# Editing an antibody against the lineage-specific thermal regulator protein

The target is the bacterial lineage-specific thermal regulator protein, possibly just one domain of it. The binder, an antibody Fv, sits against an arginine-rich helix and the strands and loops beside it.

Target sequence: MAKSPAPALLQGTLDLLILHALQRGSLHGYAIAQTIHLLSDEVLRVEEGSLYPALYRLELDGAIAATWGLSENNRKAKYYELTRHGRRVLAAQHDTWTRLSMAVGRVLANQP

Starting antibody: VH: EVQLVQSGAEVKKPGSSVKVSCKASGYTFTGYYYHWVRQAPGQGLEWIGEINAKNGRTNYNQKFKDRATLTVDKSTSTAYMELSSLRSEDTAVYYCAREDIEYDKLDGMDIWGQGTLVTVSS VL: DIQMTQSPSSVSASVGDRVTITCKASQGILKNLAWYQQKPGKSPKLLIYAAGNLQSGVPSRFSDSGSGTDFTLTISSLQPEDFATYFCQQTYRNHLTFGGGTKVEIK

Computed backbone of the complex, before any changes:
């Protein structure tokens, strides 16, 4: 039968994953999506229709900055990196996610 | 009283290293980045790098990446900068400064140390 | 890297004068700009952060304007204690950079 669809990203988690993927240095958009896919053990796939609107919003908010460079295929690509603000947003969103995931886990483990 | 107190002036020979300390008091040390900025005589300000006192991560000006090492000691609330392979061009006053880690607060270096003159001469 | 160009390099002014200092970034930095004051033999002092936010304890005669690439620091009525060198700093990219400084001297 058709393979099981990849789990949808919870609303609001894509920004966290993008910012996390950029911690080691600058990446172009496709590489960000590949990083999320590989780090999630190939469970999460971020499609262009979700990825690039999120990158645009993060850039407008000043959390990431873009420069032009050459990709592995020697083609011009827009590379993204964390700004100073972006590093702080990542830390805050990571802390929030940790608290949220623990809280949800407690609710699911207890009887109503 | 919130303050940063730096170690005293140093005179060094070319090729040697210097380690400058920056002791914090009056506040929670681990809530801040610690920046190092130098100023050569009669010149402007040049950023060397920063260290996050909470997690120890560093970022360096590429110019200094191979020669500068930033560290912190949480137990003594002290930040350190070590600069190796000194040359006469490294003669400057070296400042430490703090910056709040939280993104919804201060975005600037609000407290500075008094500065440490490092003189490199042969 | 983002280059920060300040002008003028120096200005002579009298007590009571309005002083304006400009700072231009080589690329857009939104409002990620800080202003510092440095008196001779002293460490810098933060005046304004995140473009438009006055640091606690800084007199209201200091203000700034700008966004993107062009920024201005204004001292509305110069006081004797304001004779100093002023630096802008971008806080947008991880490699922090300062302007070259503007020395405000007594006329």
């Amino acid at each position: 039968m058709a393979k099981s669809p990849a789990p949808a990203l919870l609303q609001g988690t894509l920004d966290l994953l993008i910012l996390h993927a950029l911690q080691r240095g600058s990446l172009h958009g496709y590489a960000i999506a590949q990083t999320i896919h590989l780090l999630s053990d190939e469970v999460l796939r971020v499609e262009e229709g979700s990825l690039y609107p999120a990158l645009y919003r993060l850039e407008l908010d000043g959390a990431i900055a873009a420069t032009w460079g050459l990709s592995e295929n020697n083609r011009k690509a827009k590379y993204y990196e964390l700004t100073r603000h972006g590093r702080r947003v990542l830390a805050a969103q990571h802390d929030t996610w940790t608290r949220l995931s623990m809280a949800v886990g407690r609710v699911l483990a207890n009887q109503p | 009283e919130v303050q940063l107190v730096q170690s005293g002036a140093e005179v060094k020979k070319p090729g040697s290293s210097v380690k400058v300390s920056c002791k914090a008091s009056g506040y929670t040390f681990t809530g801040y980045y610690y920046h190092w900025v130098r100023q050569a005589p009669g010149q402007g300000l040049e950023w060397i790098g920063e260290i996050n006192a909470k997690n120890g991560r560093t970022n360096y000006n590429q110019k200094f990446k191979d020669r500068a090492t930033l560290t912190v000691d949480k137990s003594t609330s002290t930040a350190y900068m070590e600069l190796s392979s000194l040359r006469s061009e490294d003669t400057a006053v070296y400042y430490c400064a703090r910056e709040d880690i939280e993104y919804d607060k201060l975005d600037g270096m609000d407290i500075w140390g008094q500065g440490t003159l490092v003189t490199v001469s042969s | 890297d983002i280059q920060m160009t300040q002008s003028p390099s120096s200005v002579s002014a009298s007590v009571g004068d309005r002083v304006t200092i400009t700072c231009k970034a080589s690329q857009g930095i939104l409002k990620n700009l800080a202003w510092y004051q440095q008196k001779p033999g002293k460490s810098p002092k933060l005046l304004i952060y995140a473009a438009g936010n006055l640091q606690s304890g800084v007199p209201s005669r200091f203000s700034d304007s700008g966004s993107g690439t062009d920024f201005t620091l204004t001292i509305s009525s110069l006081q004797p204690e304001d004779f100093a060198t002023y630096f802008c700093q971008q806080t947008y990219r991880n490699h922090l950079t300062f302007g070259g400084g503007t020395k405000v001297e007594i006329k």

Every structure and binding effect here comes from computation, with nothing measured at the bench. Numbering runs sequentially along each chain. Antibody residues are marked heavy or light, and the rest belong to the target.

At the start, heavy Glu50, Glu99 and Asp107 form a network of salt bridges with target Arg84, Arg87 and Arg88. Light CDR3 lies across target Ala65 and the stretch from Glu81 to Arg87.

## Heavy Tyr103Ile

With heavy Tyr103Ile, the design is predicted to bind more tightly and becomes the baseline. This CDR3 tyrosine lies along the target helix at His85, Arg88, Val89 and Ala92, and isoleucine keeps all but His85. New hydrogen bonds join heavy Glu102 to target Arg88 and light Arg93 to target Thr67. A compact aliphatic group may suit this partly nonpolar patch while letting its neighbours settle.

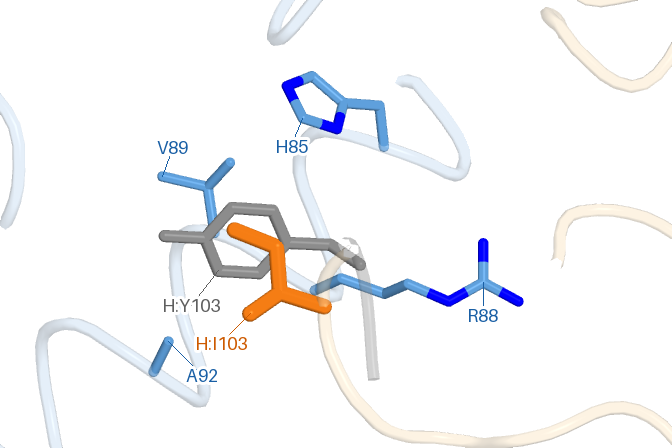
Heavy Tyr103Ile, with the old side chain in gray, the new one in orange, and target His85, Arg88, Val89 and Ala92 in blue. Only one of the repeated predictions is pictured each time, with dashes for its possible hydrogen bonds; only those that persist from model to model count as bonds in the text.

## Light Leu30Arg/Arg93Met

Light Leu30Arg/Arg93Met is predicted to bind more tightly, and both edits are carried forward. In CDR1, leucine only grazes the target, whereas arginine hydrogen-bonds to the Leu60 backbone and rests against Gly62. In CDR3, methionine gives up a salt bridge to target Glu81 and contacts with Ala65 through Thr67, lying against Glu81 and Thr83 instead. The new backbone bond is a plausible benefit, but the two edits cannot be separated.

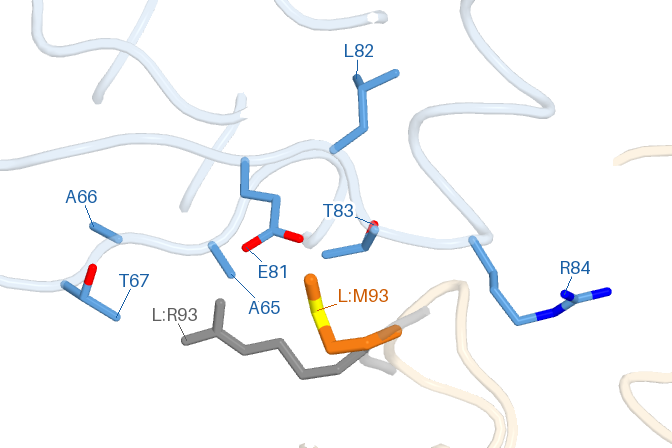
Light Arg93Met beside target Ala65 to Thr67 and Glu81 to Arg84.

## Heavy Glu102Asp/light Met93Tyr

Combining heavy Glu102Asp with light Met93Tyr weakens predicted binding, so the baseline stands. The shorter acid in heavy CDR3 loses a marginal contact with target Arg88, and the tyrosine trades Thr83 for Ala65 while keeping Glu81. Light Arg30 gains a bond to the target Glu59 backbone but leaves Gly62. A rigid ring may fit less well than methionine, though either edit could be responsible.

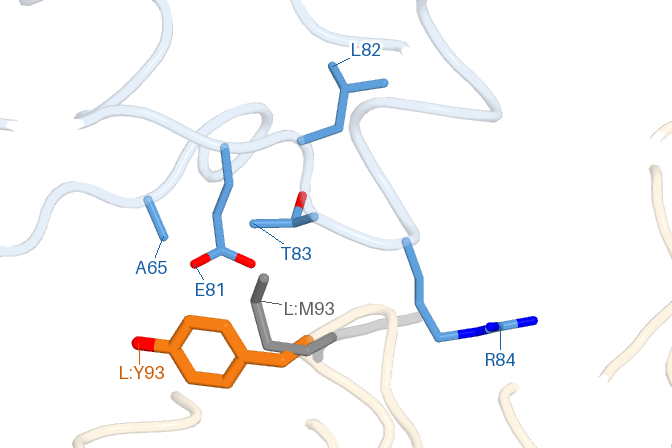
Light Met93Tyr near target Ala65, Glu81 and Thr83.

## Heavy Asn55Asp/Ile103Val

Heavy Asn55Asp/Ile103Val is predicted to bind about as well as the baseline and is not kept. Neither residue at heavy 55, in CDR2, makes lasting contact with the target. Valine meets target Arg88 and Val89, where the baseline isoleucine now meets only Arg88, so the two seem to do similar work. Light Asn94 also moves a hydrogen bond from target Arg87 to Arg84.

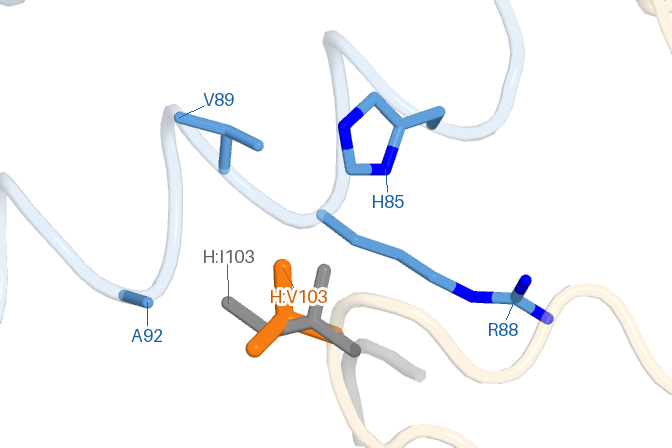
Heavy Ile103Val alongside target His85, Arg88, Val89 and Ala92.

## Light Arg30Trp

The light Arg30Trp design is predicted to bind far more weakly and is dropped. Tryptophan touches target Leu60, but the backbone hydrogen bond and the Gly62 contact disappear. Since this is a lone edit, it suggests that ring bulk is a poor substitute for a long, flexible hydrogen-bond donor here.

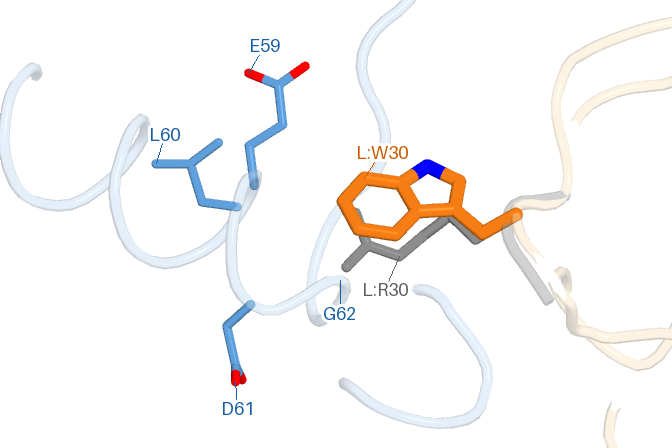
Light Arg30Trp next to target Glu59 through Gly62.

## Light Asn94Asp

Light Asn94Asp leaves predicted binding essentially unchanged, and the baseline stays. This CDR3 asparagine hydrogen-bonds to target Arg87 and the Leu82 backbone while nestling against Arg84 and Arg87. Aspartate replaces all that with salt bridges to both arginines. The charge pairing may only just repay the lost contacts and the cost of stripping water from a carboxylate.

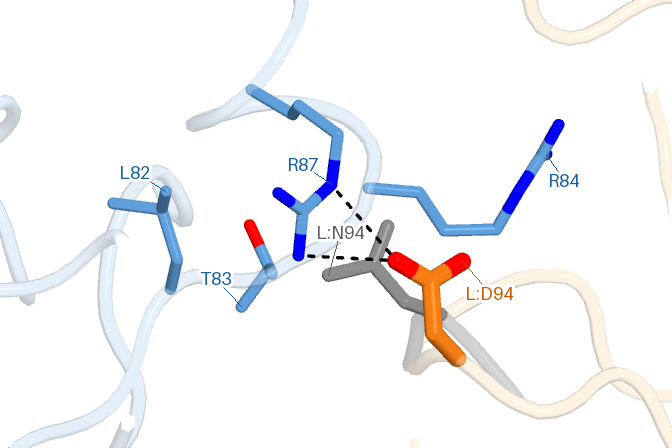
Light Asn94Asp with target Leu82, Thr83, Arg84 and Arg87.

## Light Arg30Leu/Asn94Thr

Light Arg30Leu/Asn94Thr is predicted to bind more weakly, so neither edit stays. Restoring leucine removes the bond to the target Leu60 backbone and leaves only a brush with Gly62. Threonine holds on to target Arg87 but loses Leu82 and Arg84. Both positions surrender a bond to the target backbone, and both may contribute.

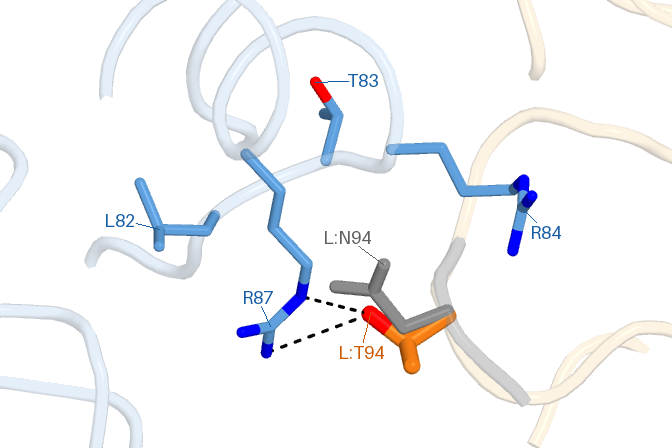
Light Asn94Thr near target Leu82, Arg84 and Arg87.

## Heavy Glu50Gln

After heavy Glu50Gln, the antibody is predicted to bind far more weakly, and the edit is discarded. The CDR2 glutamate pairs with target Arg84 and Arg87, while glutamine, similar in shape but neutral, hardly reaches Arg84.

The antibody also shifts on the target. Heavy Glu99 and Asp100 lose their bonds to target Arg88, which bonds to heavy Leu106 and light Asn32 instead. Light Arg30 leaves the target Leu60 backbone for Asp61. The negative charge therefore appears to anchor the whole arrangement.

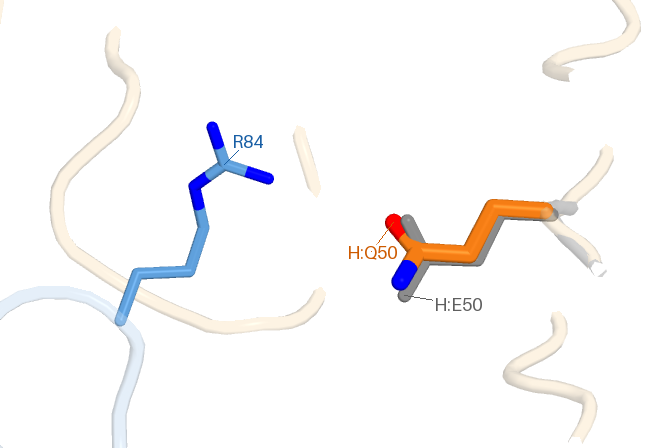
Heavy Glu50Gln near target Arg84, with the previous antibody superimposed on the new pose.

## Heavy Glu99Tyr

For heavy Glu99Tyr, predicted binding is about the same, and the baseline keeps glutamate. Salt bridges from this CDR3 position to target Arg84 and Arg88 give way to a ring lying against Arg84. The backbones of heavy Glu102 and Leu106 pick up target Arg88, and heavy Ile103 reaches target His85, which may compensate. Acids with similar-looking salt bridges need not matter equally.

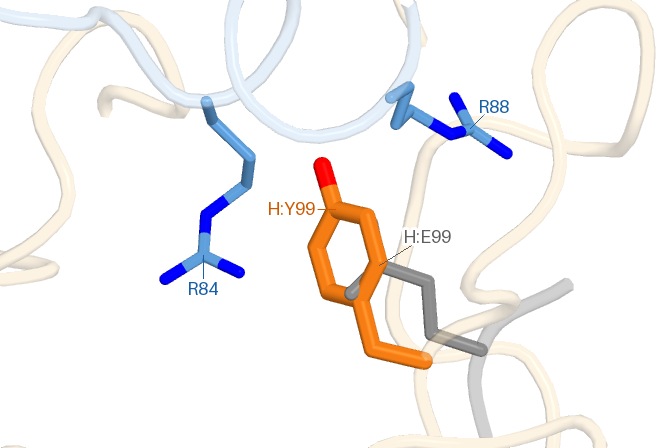
Heavy Glu99Tyr beside target Arg84 and Arg88.

## Heavy Ile103Val/light Asn94Trp

Heavy Ile103Val/light Asn94Trp is predicted to bind more weakly and is set aside. Valine again meets target Arg88 and Val89. Tryptophan leans on Arg87 but loses the asparagine's hydrogen bonds and its Arg84 contact. Because valine was tolerated in an earlier pair, tryptophan is the likelier cause, though it is not tested alone.

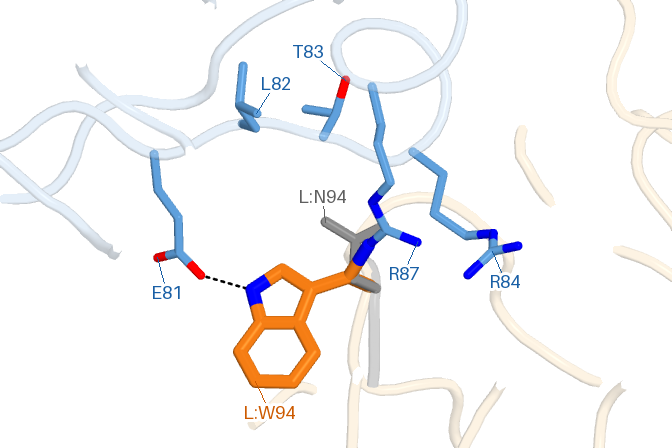
Light Asn94Trp with target Glu81 through Arg84 and Arg87.

## Heavy Tyr33Gln

Heavy Tyr33Gln makes no clear difference to predicted binding and is not adopted. The CDR1 ring rests on target Arg87, whereas glutamine only skims Arg84 and Arg88. Light Asn94 also loses contact with target Arg84. The ring seems to contribute little in this baseline.

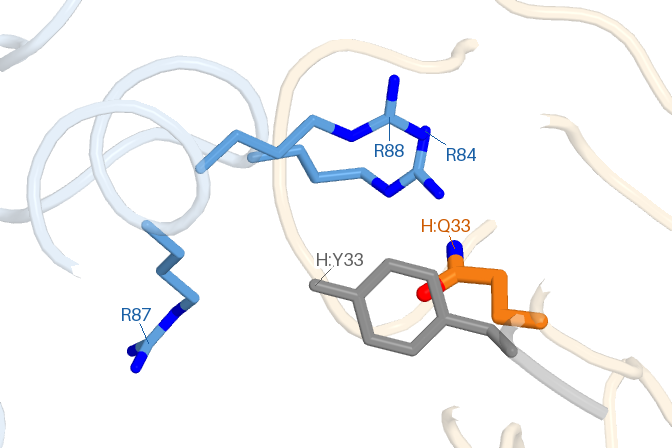
Heavy Tyr33Gln near target Arg84, Arg87 and Arg88.

## Light Arg30Glu/Met93Trp

With light Arg30Glu/Met93Trp, the design is predicted to bind far more weakly and is rejected. The antibody cannot be placed reliably, so no new contacts are available to explain the loss. Glutamate cannot donate the arginine's hydrogen bond and might be repelled by target Glu59 and Asp61, while tryptophan might crowd Glu81 and Thr83.

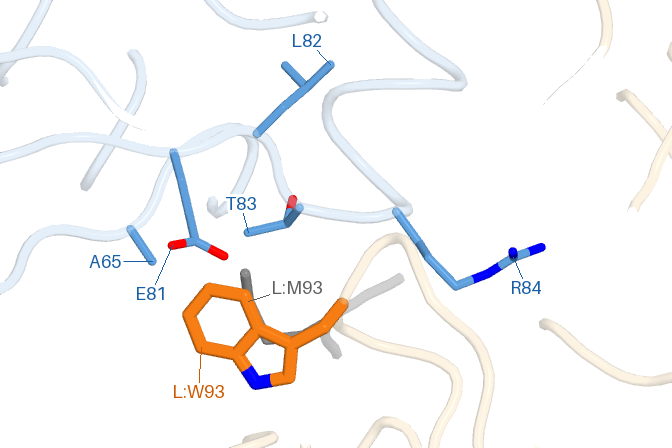
Light Met93Trp with target Ala65 and Glu81 through Arg84.

## Heavy Arg57Gln/light Tyr92Ala

Weaker binding is predicted for heavy Arg57Gln/light Tyr92Ala, leaving the baseline in place. The heavy CDR2 edit loses only a faint contact with target Gln23. In light CDR3, alanine keeps the main-chain hydrogen bond to target Arg84 but no longer covers Ala65 and Thr83. Light Asn94 also lets go of target Arg87 and bonds to Arg84. The missing ring is the more obvious suspect, although neither edit is isolated.

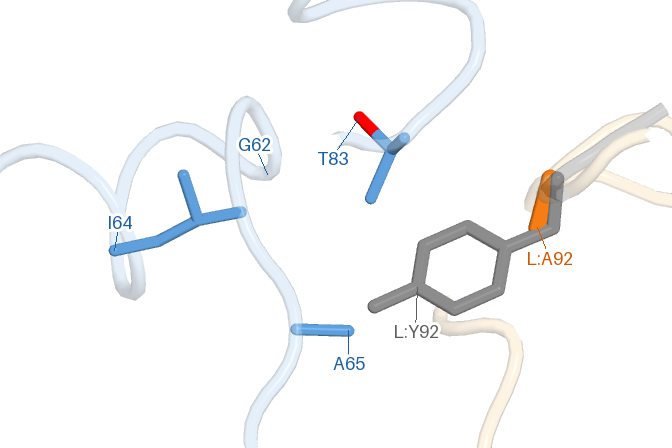
Light Tyr92Ala beside target Gly62, Ile64, Ala65 and Thr83.

## Light Asn94Tyr/His95Ser

Light Asn94Tyr/His95Ser is predicted to bind more tightly and becomes the baseline. Tyrosine forgoes the asparagine's hydrogen bonds but lies against both target Arg84 and Arg87, where tryptophan reached only Arg87. Neither residue at light 95 engages the target steadily. Elsewhere, light Arg30 adds a bond to the target Glu59 backbone, and heavy Asp100 loses its bond to target Arg88.

Aromatic rings often sit well against arginine, which could explain the gain. Serine might also help by changing how the loop sits, so the credit belongs to the pair.

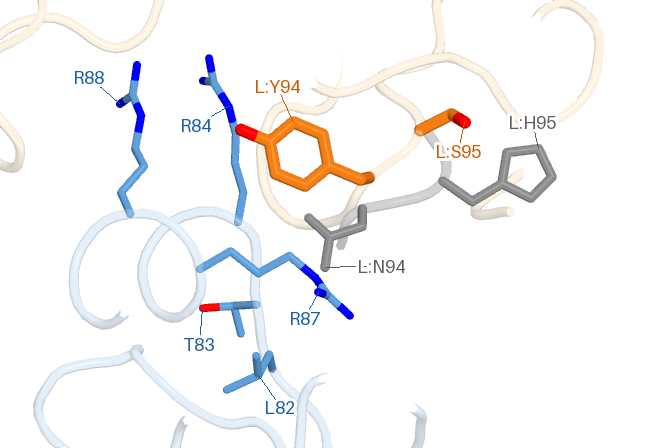
Light Asn94Tyr/His95Ser near target Leu82, Thr83, Arg84, Arg87 and Arg88.

## Light Tyr92Trp

Light Tyr92Trp is predicted to bind about as tightly as the baseline, so tyrosine stays. Tryptophan preserves the contacts with target Ala65 and Thr83 and the main-chain bond to Arg84, and extends to Gly62. The smaller ring apparently already covers the useful surface.

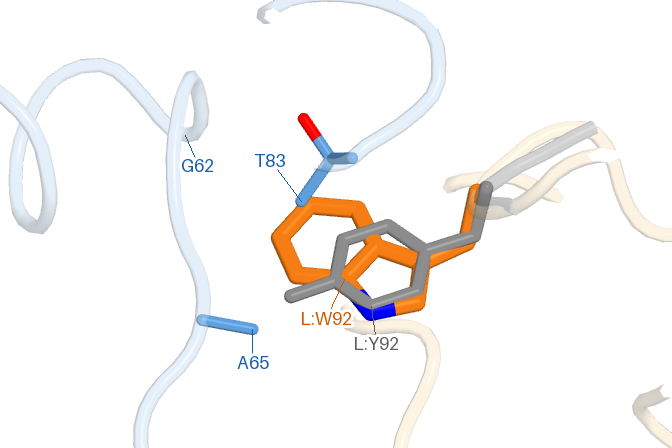
Light Tyr92Trp alongside target Gly62, Ala65 and Thr83.

## The resulting antibody

The best design carries heavy Tyr103Ile and light Leu30Arg/Arg93Met/Asn94Tyr/His95Ser. It is predicted to bind far more tightly than the starting antibody, with moderate confidence in the modelled interface.

Final sequence: VH: EVQLVQSGAEVKKPGSSVKVSCKASGYTFTGYYYHWVRQAPGQGLEWIGEINAKNGRTNYNQKFKDRATLTVDKSTSTAYMELSSLRSEDTAVYYCAREDIEIDKLDGMDIWGQGTLVTVSS VL: DIQMTQSPSSVSASVGDRVTITCKASQGIRKNLAWYQQKPGKSPKLLIYAAGNLQSGVPSRFSDSGSGTDFTLTISSLQPEDFATYFCQQTYMYSLTFGGGTKVEIK

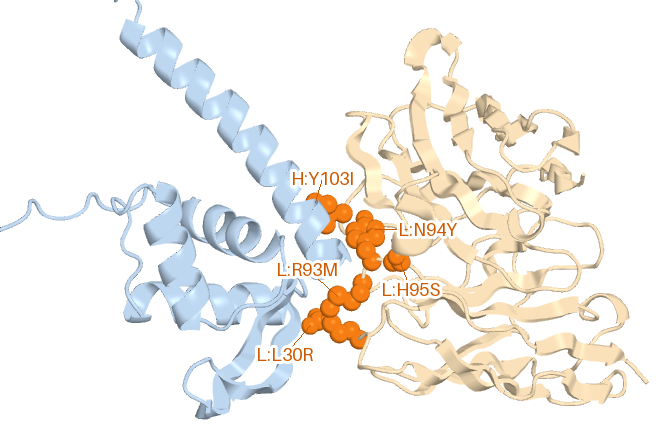
The final complex, with the target in pale blue, the antibody in pale orange and side chains changed from the start as orange spheres.

## What this target wants from a binder

The predictions favor surrounding target Arg84, Arg87 and Arg88 with both acids and nonpolar surface. Heavy Glu50 is the clearest requirement. Heavy Glu99 and Asp107 add salt bridges, although the former can give way to tyrosine and the latter is untested. A compact aliphatic residue suits heavy 103, and tyrosine at light 94 does well when paired with serine at light 95.

Beside the helix, they favor arginine at light 30, reaching the target backbone at Glu59 and Leu60. An aromatic ring at light 92 covers target Ala65 and Thr83, and methionine at light 93 fits against target Glu81 and Thr83.

The predictions argue most strongly against neutralizing heavy Glu50 or replacing light Arg30. With less certainty, because the evidence comes from paired edits, they also disfavor alanine at light 92, large rings at light 93, and threonine or tryptophan at light 94.